Designing a minibinder against ribosomal protein uL10

The target is large ribosomal subunit protein uL10 from Onion yellows phytoplasma.

Target sequence: MIKPQLSKKIDSVAVLQEKISTAKTVIVFEYASLPVSSFMQLRRELKKTSCEVKVYPKNIMQRAVTNAKQDDLVTFLKGAKALIISPQELLEPIKTIYNFAKKNKAVKIVSGIVEQKIVSLQEIKTLATLPSKEQMLALLAASMFAPLQHLAIGLNMLVQTKKQENPQQ

Starting binder sequence: DDEEDEEILKIFFEIFLVMLRGEPPLPDDLEERINKISDEGDNKKIKKSLLKMLESVKSKDAEQLKAMKEAILQ

Modelled complex:
């Protein structure tokens, strides 16, 4: 006979595994020393786009991540970690946590999963700086993305215009 | 429509991720998926941009991809 505590852990792993396997974006972050009120503020912001943020027991997270075939993420789950899970939005949770972490030094983004591919902190930072969905479509329509150097060049062109208006700086 | 816009952004993300990592592989179906996008509104221009991005990545060897990654991450 399975003990009730073991049965509850198996159910929790299965629920989290399903959420990770179906999410467009999962983000892992450290939250140690973050006030409860600030954590609740983050939760409210994420809820606007149907994203959840939750702290899970380490063993539950590790088993769910392994069962979802994202084994390389396990090394990032040591210590006090929380998960953002976004079932519908790819970039919005990334932008939200990135901006939140800028205002709350207790929050440190660690890693994530985007479209079932594990992404590093550096990749998350780059994704967070991409324009909004509407601006991205407009830039593509204007042929300003062919190749990726042109994304950086497009932003640099804006800077160069400002330099010509004030060349002594 | 929103579903088509999401597909456009997903294709962009798949190409962009290769550029960020500086390594293949690209999904094999990207050109087909770009061509299935309707030609309505700005989509003809968007399709051209995506195809140019795709070709830029496909034409590069491993050292060229690493250089692209470094330029993006600056």
């Amino acid at each position: 006979m399975i003990k009730p505590q073991l049965s509850k852990k198996i159910d929790s792993v299965a629920v989290l595994q399903e959420k990770i396997s179906t999410a467009k974006t999962v983000i892992v972050f450290e939250y140690a020393s973050l006030p409860v009120s600030s954590f609740m503020q983050l939760r409210r912001e994420l809820k606007k786009t149907s994203c959840e943020v939750k702290v899970y027991p380490k063993n539950i997270m590790q088993r769910a991540v392994t069962n979802a075939k994202q084994d390389d993420l396990v090394t990032f789950l040591k210590g006090a970690k929380a998960l953002i899970i976004s079932p519908q939005e790819l970039l919005e949770p990334i932008k939200t946590i990135y901006n939140f972490a800028k205002k709350n030094k207790a929050v440190k983004i660690v890693s994530g999963i985007v479209e079932q591919k594990i992404v590093s902190l550096q990749e998350i930072k780059t994704l967070a700086t991409l324009p909004s969905k509407e601006q991205m479509l407009a830039l593509l329509a204007a042929s300003m993305f062919a190749p990726l150097q042109h994304l950086a060049i497009g932003l640099n062109m804006l800077v160069q215009t400002k330099k010509q208006e004030n060349p002594q700086q | 429509d929103d579903e088509e816009d999401e597909e456009i952004l997903k294709i962009f993300f798949e190409i962009f991720l290769v550029m960020l990592r500086g390594e293949p592989p690209l999904p094999d179906d990207l050109e087909e998926r770009i061509n299935k996008i309707s030609d309505e509104g700005d989509n003809k221009k968007i399709k051209k941009s995506l195809l140019k991005m795709l070709e830029s990545v496909k034409s590069k060897d491993a050292e060229q991809l690493k250089a692209m990654k470094e330029a993006i991450l600056q």

All structures and outcomes described here are computed predictions, plausible but untested by experiment.

The first candidate changes L to I at position 20, in binder helix 1, where leucine rests against target E123 and T126. It outperforms the starting design in silico and becomes the running best. Isoleucine keeps only E123, but binder L9, F12 and L73 gain contacts with target M136, L130 and T126, respectively. The compact, branched side chain may let the surrounding interface settle closer.

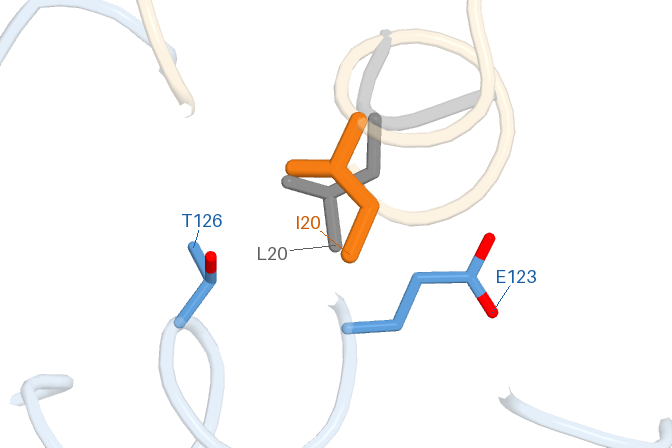
L to I at position 20 beside target E123 and T126, with the old side chain gray, the new one orange and target residues blue. Only one of the repeated predictions is pictured each time, with dashes for its possible hydrogen bonds; the text goes by what most predictions agree on, which may be fewer bonds.

The next mutation is D to L at position 5, where the helix 1 aspartate touches target L137. Predicted binding is weaker. Although more hydrophobic, leucine finds no lasting partner, and binder I8 and L9 lose target L137 and M136, respectively, suggesting that this end of the helix loosens.

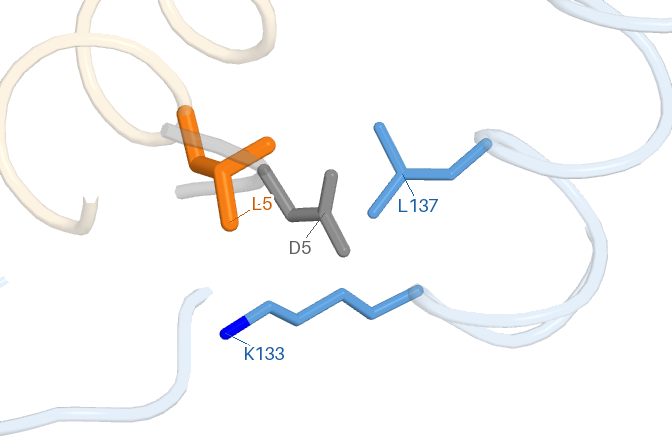
D to L at position 5, with target K133 and L137.

Binder F12, in helix 1, lies against target L130, M136 and F145. With F to A at position 12, the candidate underperforms the running best by a wide margin in silico. Alanine only grazes target M136 and L140, probably leaving a gap where the ring filled a hydrophobic patch.

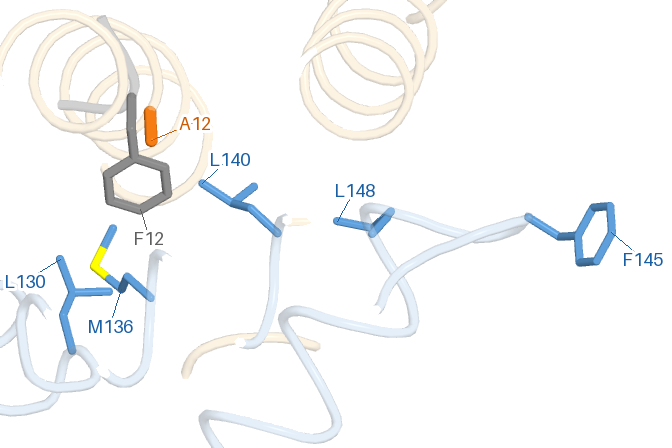
F to A at position 12, with target L130, M136, L140, F145 and L148.

In helix 3, M to F at position 53 replaces a side chain that touches target L148. The candidate underperforms in silico. The ring meets target F145 instead, while binder F12 loses target L130 and binder L73 loses target T126. A rigid ring may fit here less easily than flexible methionine.

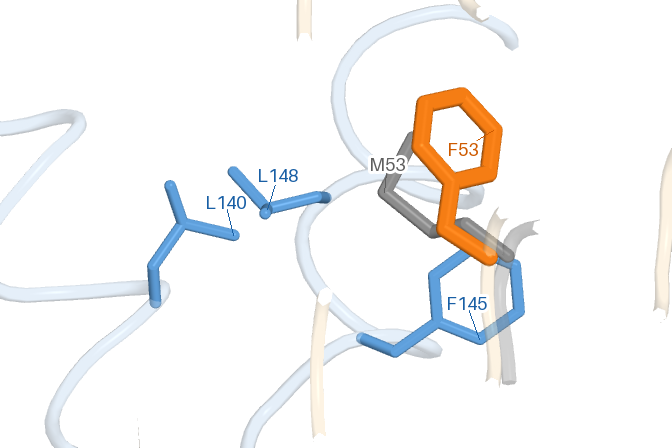
M to F at position 53, with target L140, F145 and L148.

Another candidate combines L to Q at position 9, F to E at position 12 and L to R at position 73. On the target, the first site contacts K133, M136 and L137, the second L130, M136 and F145, and the third, from helix 4, Q122 and T126. Predicted binding is far weaker, and the binder cannot be placed reliably. Polar groups probably suit the largely hydrophobic surface poorly, though no single mutation can be blamed.

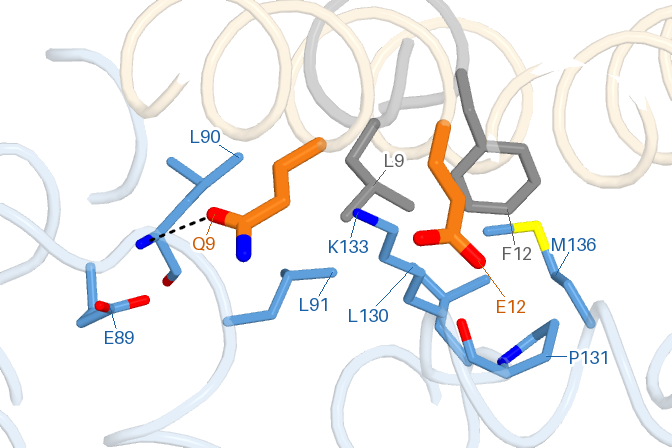
F to E at position 12 and L to Q at position 9, with target residues including L130, K133 and M136.

Binder L50, in helix 3, sits against target L140. Changing L to D at position 50 makes predicted binding much weaker. No dependable arrangement of the complex emerges, plausibly because burying a carboxylate against leucine strips away its water without supplying a partner.

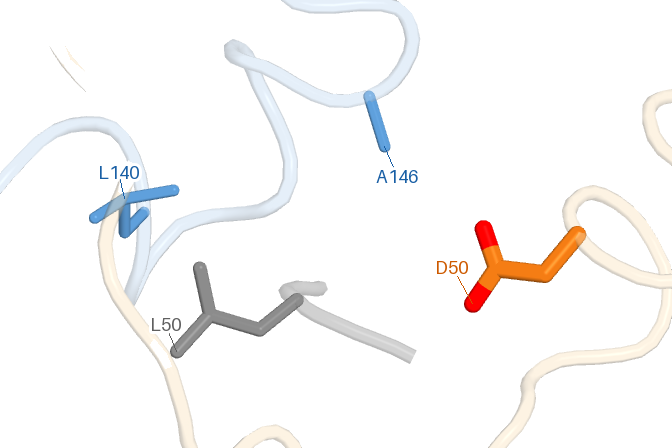
L to D at position 50, overlaid on the earlier design's pose, with target L140 and A146.

S to D at position 56 alters a helix 3 residue with no consistent target contact. This candidate outperforms the running best in silico, and the mutation is carried forward. Aspartate also lacks a steady partner, although binder M53 now reaches target A146. Any benefit seems to be indirect.

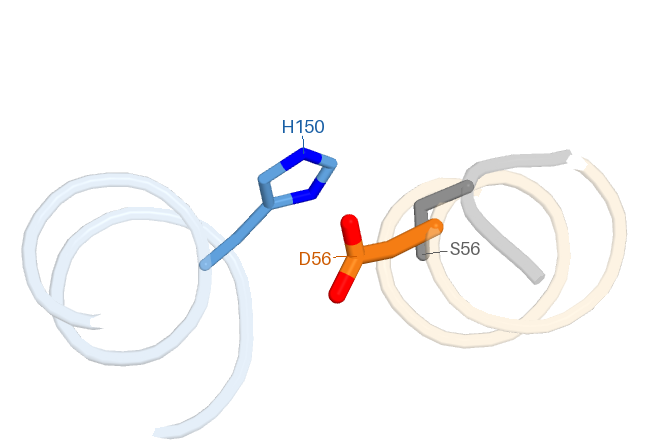
S to D at position 56, with target H150.

Back in helix 1, K to N at position 10 replaces a lysine lying against target E115. Predicted binding is essentially unchanged, so the running best keeps lysine. Asparagine hydrogen-bonds to target K24 while binder M53 loses target A146, and these changes may offset each other.

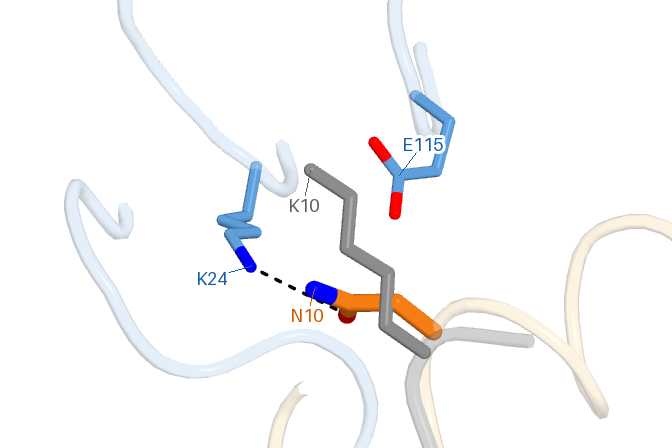
K to N at position 10, with target K24 and E115.

One helical turn earlier, binder E6 forms a salt bridge with target K133. The candidate with E to I at position 6 underperforms in silico. Isoleucine hardly reaches that lysine and cannot pair with its charge, which likely accounts for the decline.

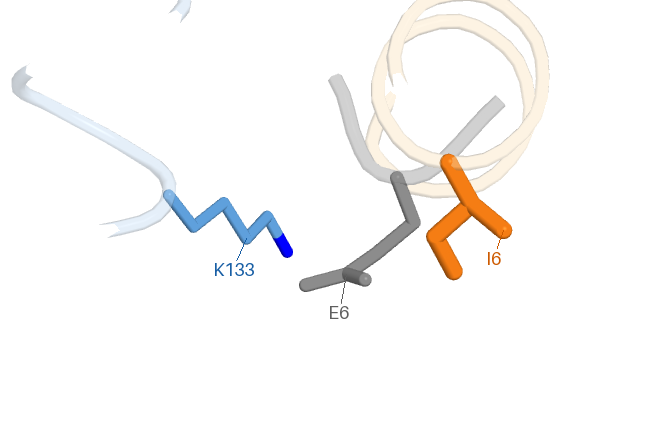
E to I at position 6, with target K133.

L to E at position 50 again replaces the leucine that meets target L140. Predicted binding is far weaker than for the running best, and the binder's placement is uncertain. Glutamate's extra length does not rescue an acid here, suggesting that the site needs nonpolar packing.

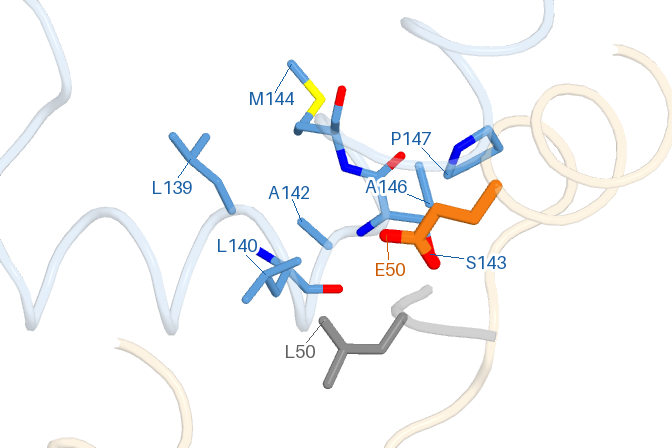
L to E at position 50, overlaid on the earlier design's pose, with target residues including L140, S143 and A146.

In the running best, binder I20 touches target E123 and L127. Mutating I to Y at position 20 weakens predicted binding. Tyrosine retains only E123, and binder F16 loses target L130. The bulky ring may hold this part of helix 1 away from the surface.

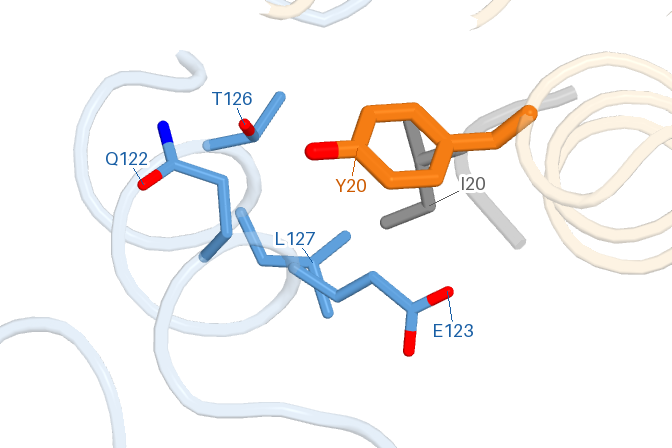
I to Y at position 20, with target Q122, E123, T126 and L127.

The next candidate joins F to Y at position 12, L to F at position 50 and K to R at position 52. The phenylalanine contacts target M136, L140 and F145, the leucine target L140, and the helix 3 lysine target A146. The combination underperforms heavily in silico. The binder shifts, with its Y12 on target L130, M136 and F145, its F50 on target L140, and its R52 unengaged. Binder K10 gains a salt bridge to target E115, but binder E6 nears the like-charged target E89 and binder M53 loses target A146. Added bulk may force the shift, but the mutations cannot be judged separately.

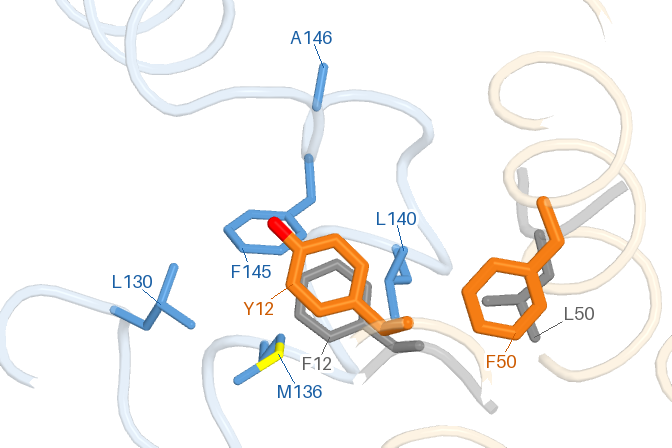
F to Y at position 12 and L to F at position 50, with target L130, M136, L140, F145 and A146.

Within helix 1, E to N at position 6, M to L at position 19 and I to F at position 20 are made together. Beforehand, glutamate pairs with target K133, methionine brushes target Q149 and I153, and isoleucine touches target E123 and L127. Predicted binding is weaker. Asparagine gives up the salt bridge, leucine skims target L148, and phenylalanine covers target Q122, E123 and T126. Binder D56, V57 and I72 gain contacts, while binder L9 and F13 lose target L137 and L90, respectively. The lost charge and the larger ring could both contribute, as the single mutations at those sites suggest.

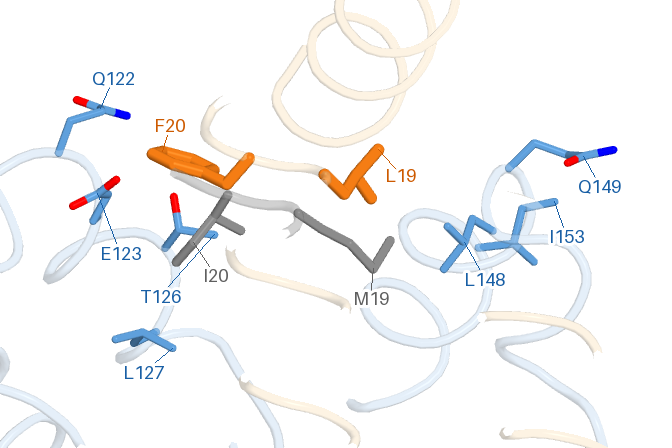
I to F at position 20 and M to L at position 19, with target residues including Q122, E123, T126 and L148.

Another combination is E to D at position 6, L to M at position 9 and S to N at position 49. The glutamate pairs with target K133, and the leucine touches target K133, M136 and L137. The helix 3 serine rests on target L140, hydrogen-bonding to its backbone and to target S143. Predicted binding is stronger, and this candidate becomes the running best. Aspartate bridges both target K24 and K133, methionine preserves leucine's contacts, and asparagine keeps both hydrogen bonds while leaning on target S143. Binder I20 gains target T126, and binder M53 loses target A146. The added salt bridge is a plausible cause, but its effect is not isolated.

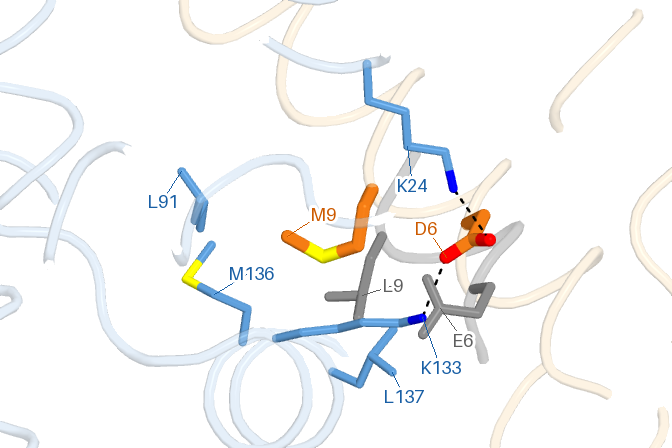
L to M at position 9 and E to D at position 6, with target K24, L91, K133, M136 and L137.

D to E at position 2, F to I at position 13 and E to K at position 55 come next. In helix 1, the aspartate grazes target K133 and the phenylalanine lies on target V114, E115 and L127; the helix 3 glutamate has no regular partner. The candidate underperforms in silico. Binder E2 forms a salt bridge with target K133 and binder K55 stays free, while isoleucine trades the ring's contacts for target L91. Binder M53 gains target F145, but binder L17 and R21 lose packing against target K117 and E123, respectively. Removing the ring may loosen helix 1, though the other mutations could contribute.

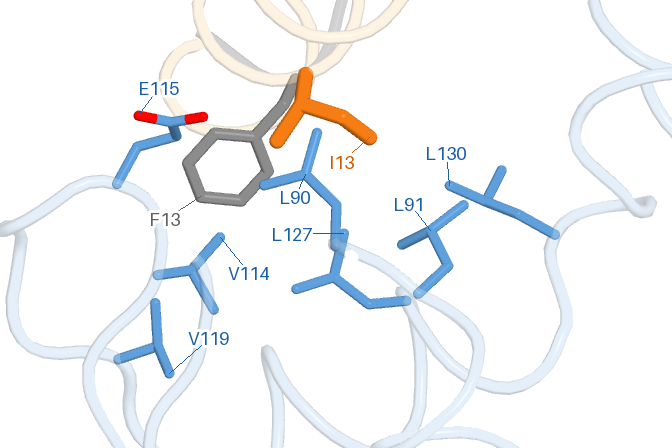
F to I at position 13, with target residues including L91, V114, E115 and L127.

Binder K60 sits in a loop, in only glancing contact with target Q149. With K to Q at position 60, predicted binding is far weaker. Glutamine makes no sustained contact, and binder F12 loses target F145. These contacts do not readily explain so large an effect.

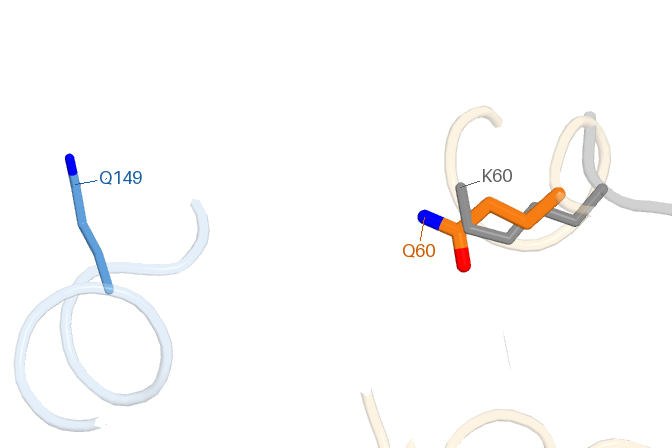
K to Q at position 60, with target Q149.

K to E at position 10 reverses the charge of the helix 1 residue resting on target E115. This candidate underperforms the running best in silico. Glutamate pairs with target K24, but binder D6 loses that bridge, binder E10 and E14 both lie near target E115, and binder F13 exchanges target V114 and E115 for L91 and L130. Since neutral asparagine is tolerated, repulsion and competition for the target lysine seem likelier causes than the missing positive charge.

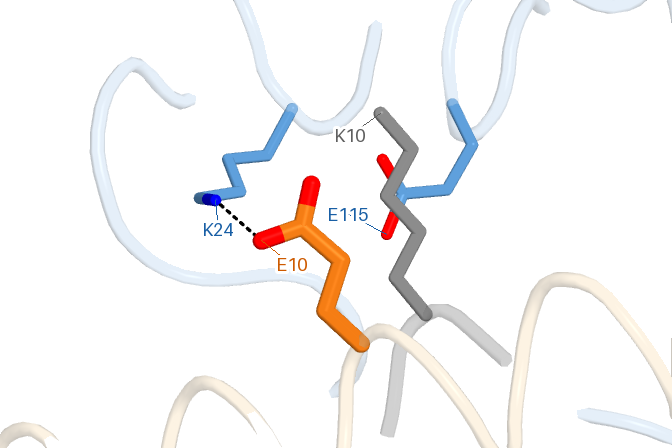
K to E at position 10, with target K24 and E115.

The best design overall carries D6, M9, I20, N49 and D56, and it far outperforms the starting binder in silico, with a confidently predicted interface.

Its sequence is: DDEEDDEIMKIFFEIFLVMIRGEPPLPDDLEERINKISDEGDNKKIKKNLLKMLEDVKSKDAEQLKAMKEAILQ

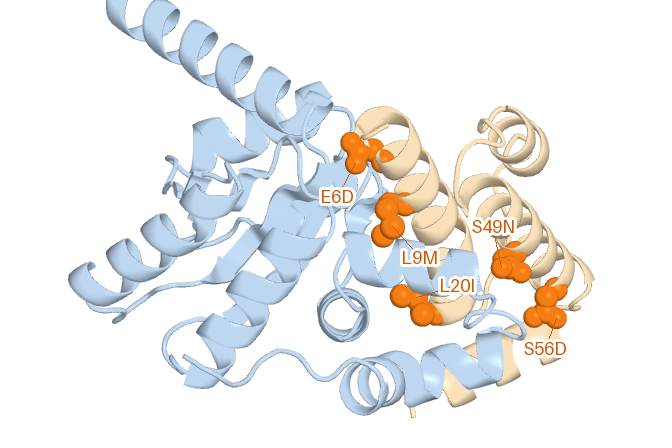
The whole final complex, with the target pale blue, the binder pale orange and side chains that differ from the start as orange spheres.

Against this target, the predictions favor a hydrophobic face built from binder helices 1 and 3. Phenylalanine at position 12 covers target M136 and F145, and leucine at 50 meets target L140. Phenylalanines at 13 and 16 extend the face around target L127, though neither is tested alone. Methionine or leucine fits position 9, compact isoleucine suits 20, and flexible methionine suits 53.

Around that face, the predictions favor an acid at position 6 within reach of target K133 and K24, and accept serine or asparagine at 49 to hydrogen-bond with target S143 and the L140 backbone. The best design also retains binder R21, which pairs with target E123. Aspartate at 5 and 56 and lysine at 60 are preferred for less evident reasons. The predictions disfavor shrinking position 12, acids at 10 or 50, aromatic rings at 20 or 53, and hydrophobic replacements for the acids at 5 and 6.